# Design review: a nanobody against ribosome maturation factor RimM

The starting design was a 117-residue nanobody modelled against RimM from Bacteroidales, with all three CDRs and part of the framework at the interface. Nothing here was measured: both the structures and the effects on binding are computational predictions.

Target sequence: MIREEEVIYIGRITRYRGIIGEVELQFTNDAFDRGEAEYLVLKRDGILVPYFWEEYRFKNDSTVILKLVDIDTEAAAKRLVGAEVFYPAAAISEEDADTLPSLKALVGFEVSDQQDSSLGRITDVDDSSVNILLSLSSGHLIPYHDDFLLHYDLQKKILQLNLPEGILDLI

Starting nanobody: QLQLVESGGGLVQAGGSMRLSCAASGSGFVVLDGWHRQAPGKQRELVAAIGYGVTRIDDSVKGRFTISRDNTKNTVYLQMNSLKVEDTAVYYCARLTRDGSDFNVYWGQGTQVTVSS

Here is the predicted structure of the unmutated complex.
Amino acid sequence: MIREEEVIYIGRITRYRGIIGEVELQFTNDAFDRGEAEYLVLKRDGILVPYFWEEYRFKNDSTVILKLVDIDTEAAAKRLVGAEVFYPAAAISEEDADTLPSLKALVGFEVSDQQDSSLGRITDVDDSSVNILLSLSSGHLIPYHDDFLLHYDLQKKILQLNLPEGILDLI
Amino acid sequence: QLQLVESGGGLVQAGGSMRLSCAASGSGFVVLDGWHRQAPGKQRELVAAIGYGVTRIDDSVKGRFTISRDNTKNTVYLQMNSLKVEDTAVYYCARLTRDGSDFNVYWGQGTQVTVSS
Repeated sequence: MIREEEVIYIGRITRYRGIIGEVELQFTNDAFDRGEAEYLVLKRDGILVPYFWEEYRFKNDSTVILKLVDIDTEAAAKRLVGAEVFYPAAAISEEDADTLPSLKALVGFEVSDQQDSSLGRITDVDDSSVNILLSLSSGHLIPYHDDFLLHYDLQKKILQLNLPEGILDLI
Repeated sequence: QLQLVESGGGLVQAGGSMRLSCAASGSGFVVLDGWHRQAPGKQRELVAAIGYGVTRIDDSVKGRFTISRDNTKNTVYLQMNSLKVEDTAVYYCARLTRDGSDFNVYWGQGTQVTVSS
């Protein structure tokens, strides 16, 4: 029903909380706080499933505590831990859509260097540490850092990076 | 400042196993470790890479080679099983480190692996 092009990545459920079904969402994109939709989309076993929230509150600048409709027990909340979370793209303002979103939203983008030579397509993003790694279709891993960013196009799914010369020797 | 030293190479019969070690000396925030190889007359190619939560193994050695890291010894390993004559090459370890936004790549001196039939 929901297709991947209809949503944008915003974060991951990292913990369950308490006994009434609350979860913690660690987010890298705050579109859910700015948009009109009152539901999130969780990816479970490769399937995009909508979940309406009842309420949420910020724990800090990158984490919210969510209460989702029909998720009312510790066991139900625990089953959601690890799920990738998305927001409906149609509910986002045009201005927010032009901003580089979360790094996970880069999956599917074609990457090129400063001379516009193709480095491949991003197949996965490892953001489990402060060292962000992009998995390329070639099987290689390259680091991402904001200082590398030259250009991006969300509609064409293009990412251009100025990679330091030593890093290119690893690819 | 950072130095990488490979060890564990040598002569092995086809079908055999060998473990390469890459000992790092020096400091730096490790981003990525990798093993590359270069056979005579060929370009250097990636064999395996390991980051914090991810590993990559080249398709030519998938199922036979495994990369691992021991952070307490600051050492990266390449376990090579079911070796073939075409695995004969000089094997190099490489490490990507960073200091803030400064990224640095280091290479070891290489260790020879020779697989005899």

Residues are numbered sequentially along each chain. CDR1 lay against the target's Val130–Asn131 loop, while binder Leu32, Val54 and Arg56 gathered around target Leu141 on a neighbouring strand. Binder Leu96, Phe103, Val105 and Trp107 covered a largely hydrophobic surface that included target Pro143, Phe148, Ile167 and Leu170.

## CDR3 and the target's helices

The first variant, S101K/V105P, scored below the starting design. Binder Ser101 had hydrogen-bonded to target Asp147, whereas lysine only rested against it. Proline at binder position 105 kept valine's contacts with target Gly166 and Leu170 but lost Ile167. Either edit could have been responsible.

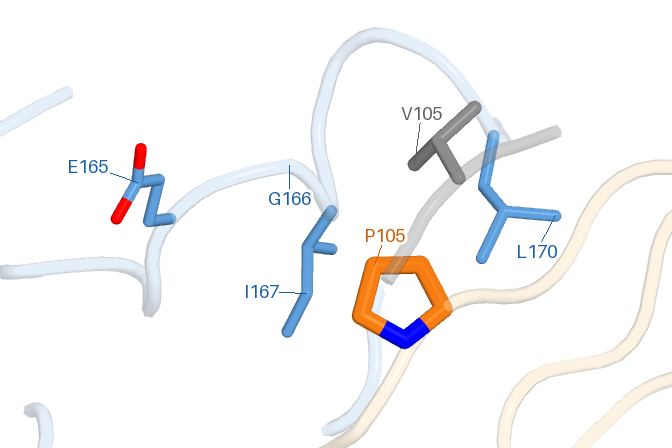
V105P beside target Glu165, Gly166, Ile167 and Leu170, with the old side chain in gray, the new one in orange and target residues in blue. Only one of the repeated predictions is pictured each time, with dashes for its possible hydrogen bonds; the text counts only contacts that most of the models share.

## CDR2 and the strands around target Leu141

With G51Y/R56K, predicted affinity was far lower than at the start. Binder Gly51 had grazed target Leu133, and Arg56 had hydrogen-bonded to target Ser135 while lying on Gly139 and Leu141. The variant could not be placed reliably. Tyrosine may have been too large for the glycine's site, but the edits were not tested separately.

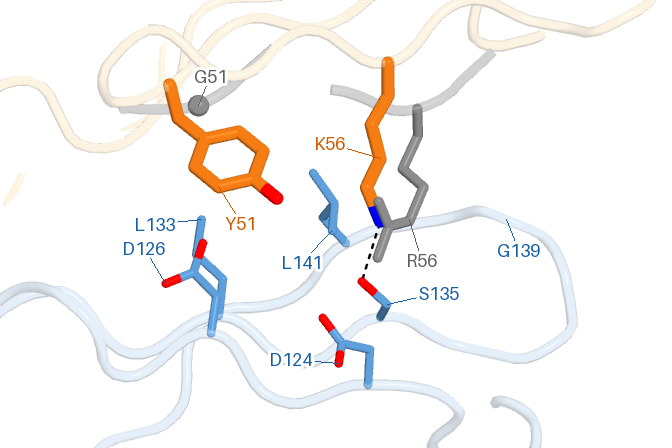
G51Y/R56K with target Asp124, Asp126, Leu133, Ser135, Gly139 and Leu141.

V54K came out behind the starting design in the prediction. The lysine kept valine's contact with target Leu141 and formed a salt bridge with Asp124. However, target Asp126 lost both its packing against this position and its hydrogen bond to the backbone of binder Gly53. The new charge pair apparently did not repay these and other losses.

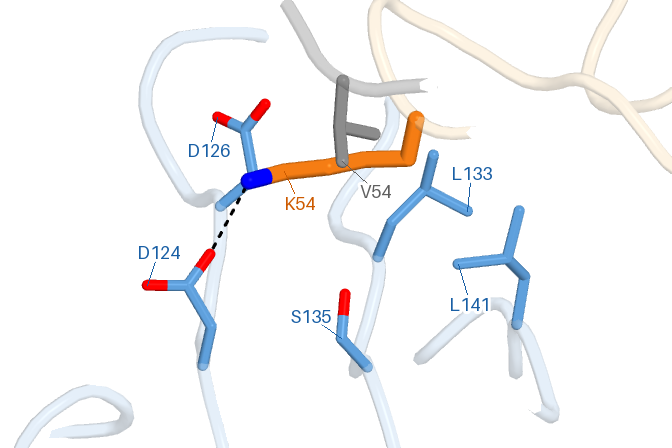
V54K near target Asp124, Asp126 and Leu141.

## CDR1 and the target's Asn131 loop

F29Q left predicted affinity essentially unchanged and was not kept. Binder Phe29 had rested on target Val130 and Asn131, which glutamine only brushed, and the backbone of binder Val30 lost its hydrogen bond to Asn131. The ring therefore seemed to contribute little in this pose.

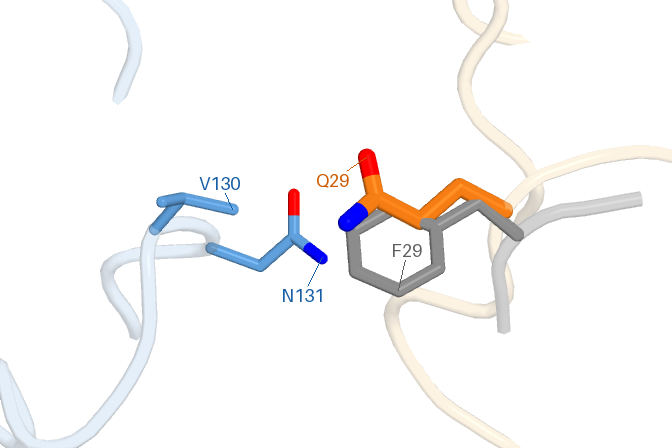
F29Q beside target Val130 and Asn131.

## CDR3 and the target's C-terminal helix

L96W/V105M scored far below the starting design. Binder Leu96 and Val105 had both sat against target Ile167 and Leu170, with Leu96 also reaching Pro143. No dependable pose emerged for the variant. Both replacements were hydrophobic, so their size or shape may have disturbed a close fit.

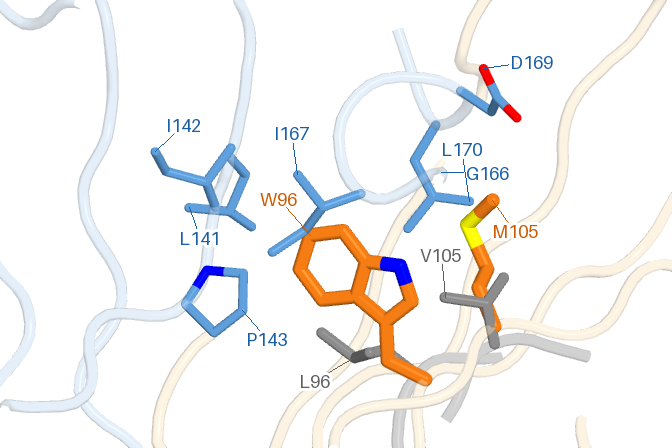
L96W/V105M with target Pro143, Gly166, Ile167 and Leu170.

## The loops facing target Tyr56–Asp61

Y52K/S101H was expected to enhance affinity and became the best design so far. Binder Tyr52 had lain against target Ser128 and Ser129; lysine instead formed a salt bridge with target Asp61. Binder His101 kept serine's hydrogen bond to target Asp147, added one to target Tyr56 and packed against His145. Binder Phe29 also gained target Phe58, Asn60 and Asp61, while binder Phe103 drew away from Pro143 and Ile167. Engaging this additional stretch of the target plausibly helped, although the pair did not show how much each edit contributed.

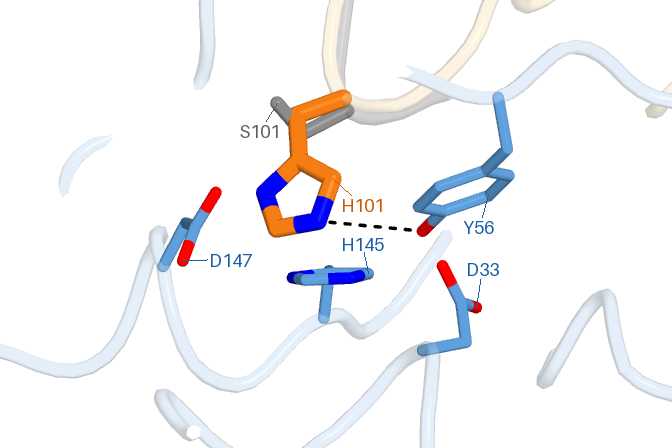
S101H with target Asp33, Tyr56, His145 and Asp147, the old binder overlaid on the new pose.

On this new background, D99S scored about level and was not retained. Both side chains only skimmed target Tyr56 and Arg57, suggesting that the binder's negative charge here mattered little despite the nearby arginine.

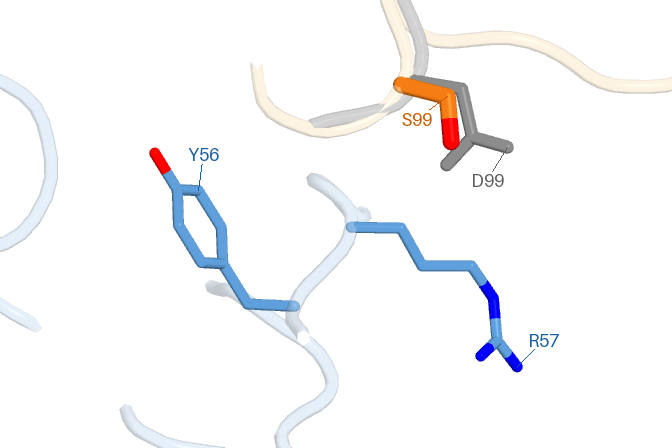
D99S near target Tyr56 and Arg57.

G100S made no appreciable difference to predicted affinity and was also set aside. Serine settled against target Tyr56, which glycine had scarcely reached, but the added contact brought no evident benefit.

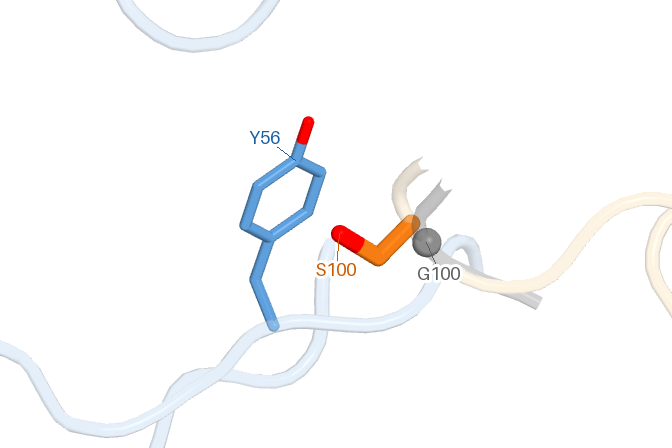
G100S beside target Tyr56.

In the prediction, F29R/H101R came out far behind the best design so far. Binder Arg29 formed a salt bridge with target Asp30 but left phenylalanine's contacts with Asn60, Asp61, Val130 and Asn131. Binder Arg101 paired with target Asp147 but gave up histidine's contacts with Tyr56 and His145. The bridge from binder Lys52 to target Asp61 also broke. The long side chains seem to have reached acidic partners at the expense of the existing arrangement.

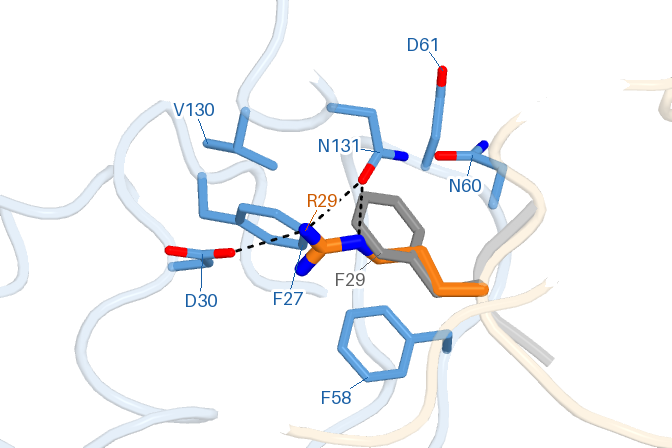
F29R with target Phe27, Asp30, Phe58, Asp61 and Asn131, the old binder overlaid on the new pose.

K52N was expected to reduce affinity, so lysine stayed. Asparagine hydrogen-bonded to target Ser129 and the Asn131 backbone and touched Leu133, but the salt bridge to Asp61 was gone. Binder Phe29 also lost target Phe58 and Asp61. This single edit suggested that the lysine helped hold that part of the target against the nanobody.

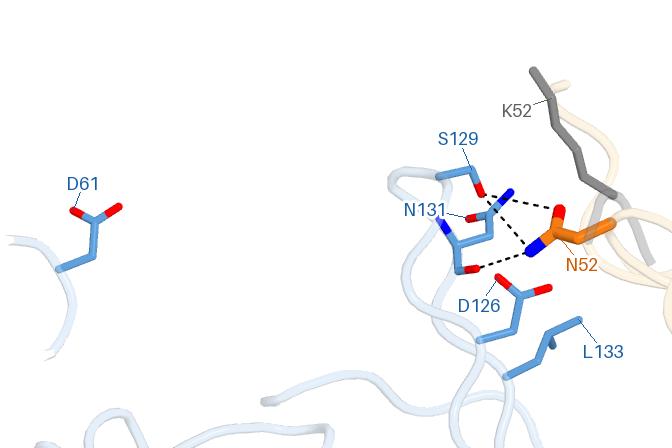
K52N among target Asp61, Ser129, Asn131 and Leu133.

## The surface from target Gly139 to Phe148

R56Y scored above the best design so far and was carried forward with Y52K/S101H. Binder Arg56 had hydrogen-bonded to target Ser135 and touched Leu141. Tyrosine gave up that bond and lay across target Gly139, His140 and Leu141, while binder Leu32 gained target Leu133. A flat ring probably suited this surface better than a flexible charged chain, even though some contacts elsewhere were lost.

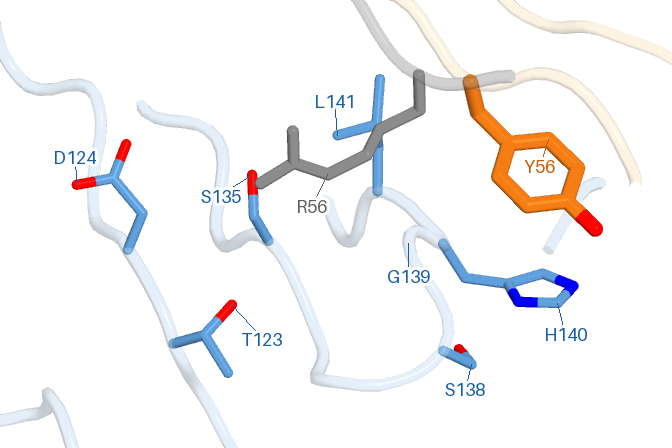
R56Y with target Ser135, Gly139, His140 and Leu141.

Predicted affinity was far lower with F103I, which was rejected. Binder Phe103 had nestled against target His145, Phe148 and Pro164, and the isoleucine variant had no trustworthy placement. A shorter, branched side chain presumably could not replace the ring among these aromatic and proline neighbours.

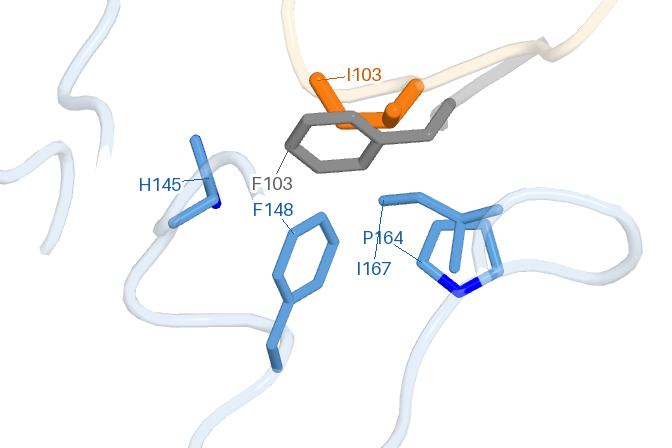
F103I with target His145, Phe148, Pro164 and Ile167.

L32E scored far below the best design so far. Binder Leu32 had packed against target Leu133 and Leu141; with glutamate, the nanobody adopted a different pose in which this position met target Met1. The cost of burying a carboxylate against leucines was the likely cause.

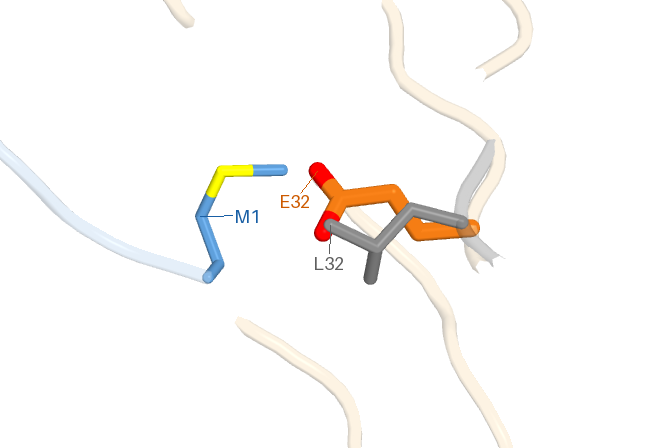
L32E with target Met1, the old binder overlaid on the new pose.

## Polar contacts at target Asn131 and Asp147

F29N came out ahead in the prediction and joined the best design so far. Asparagine kept phenylalanine's packing against target Phe58 and Asn60, lost Asp61 and Val130, and hydrogen-bonded to Asn131. Binder Phe103 also regained target Ile167. A short amide may have matched this polar site particularly well. Glutamine had brought no gain, but it was longer and had been tested before position 29 reached target Phe58 and Asn60.

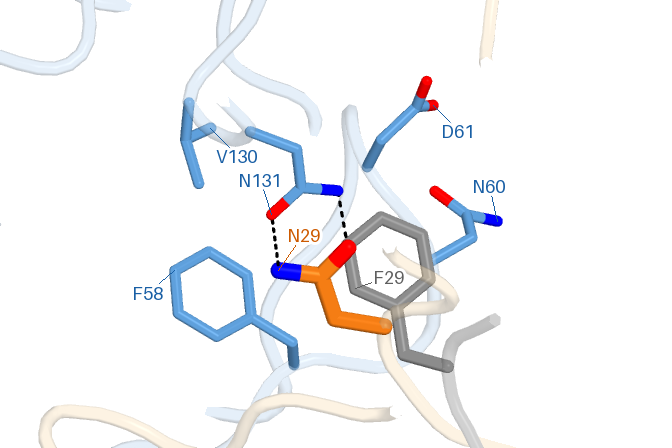
F29N among target Phe58, Asn60, Asp61, Val130 and Asn131.

H101Y lowered predicted affinity, and histidine was retained. Tyrosine still touched target His145 but exchanged the hydrogen bond to Asp147 for one to the backbone of target Arg34. Binder Arg98 also lost its contact with target Phe58. Histidine seemed better sized to reach target His145 and Asp147 together.

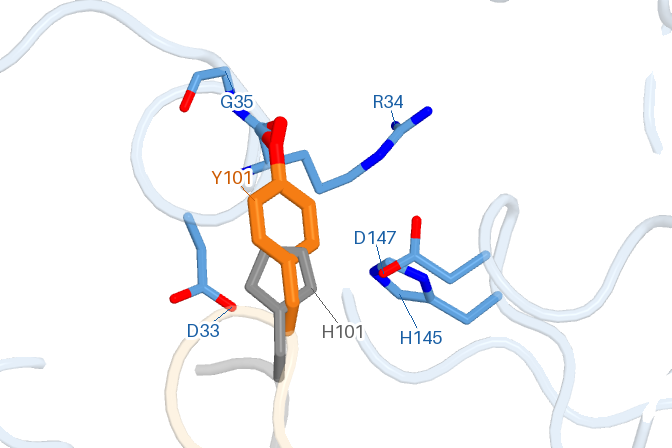
H101Y near target Asp33, Arg34, His145 and Asp147.

## The whole interface

The best design overall was F29N/Y52K/R56Y/S101H, with a predicted affinity far higher than the start's and a confidently modelled interface.

Final nanobody: QLQLVESGGGLVQAGGSMRLSCAASGSGNVVLDGWHRQAPGKQRELVAAIGKGVTYIDDSVKGRFTISRDNTKNTVYLQMNSLKVEDTAVYYCARLTRDGHDFNVYWGQGTQVTVSS

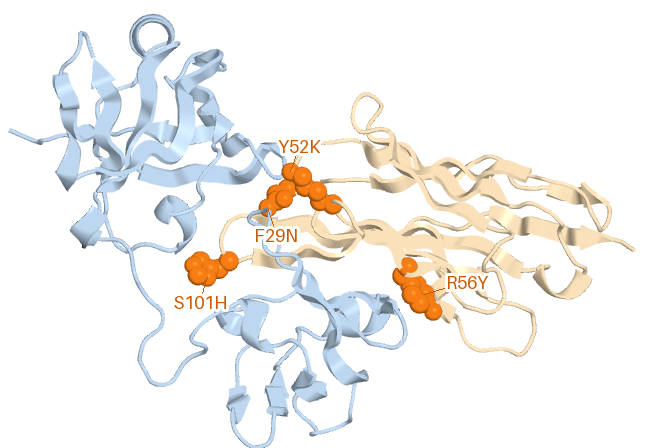
The final complex, with the target in pale blue, the binder in pale orange and side chains that differ from the start as orange spheres.

The predictions favored a closely fitted hydrophobic centre: binder Leu32 on target Leu133 and Leu141, binder Tyr56 across target Gly139–Leu141, and binder Phe103 against target His145 and Phe148. Binder Leu96 and Val105 supplied aliphatic packing on the C-terminal helix, although both were edited only in pairs.

Around that centre, they favored specific polar partners: a lysine at binder position 52 for target Asp61, a short amide at 29 for target Asn131, and a histidine at 101 for target His145 and Asp147. Binder Arg98 ended in a salt bridge with target Asp33 but was never varied, and binder positions 99 and 100 tolerated serine without benefit.

The predictions argued against an acidic residue at binder position 32, loss of the ring at 103 and, less certainly, extra bulk at 51, 96 or 105. They also disfavored the new salt bridges from binder positions 29, 54 and 101, which came at the cost of established packing and hydrogen bonds.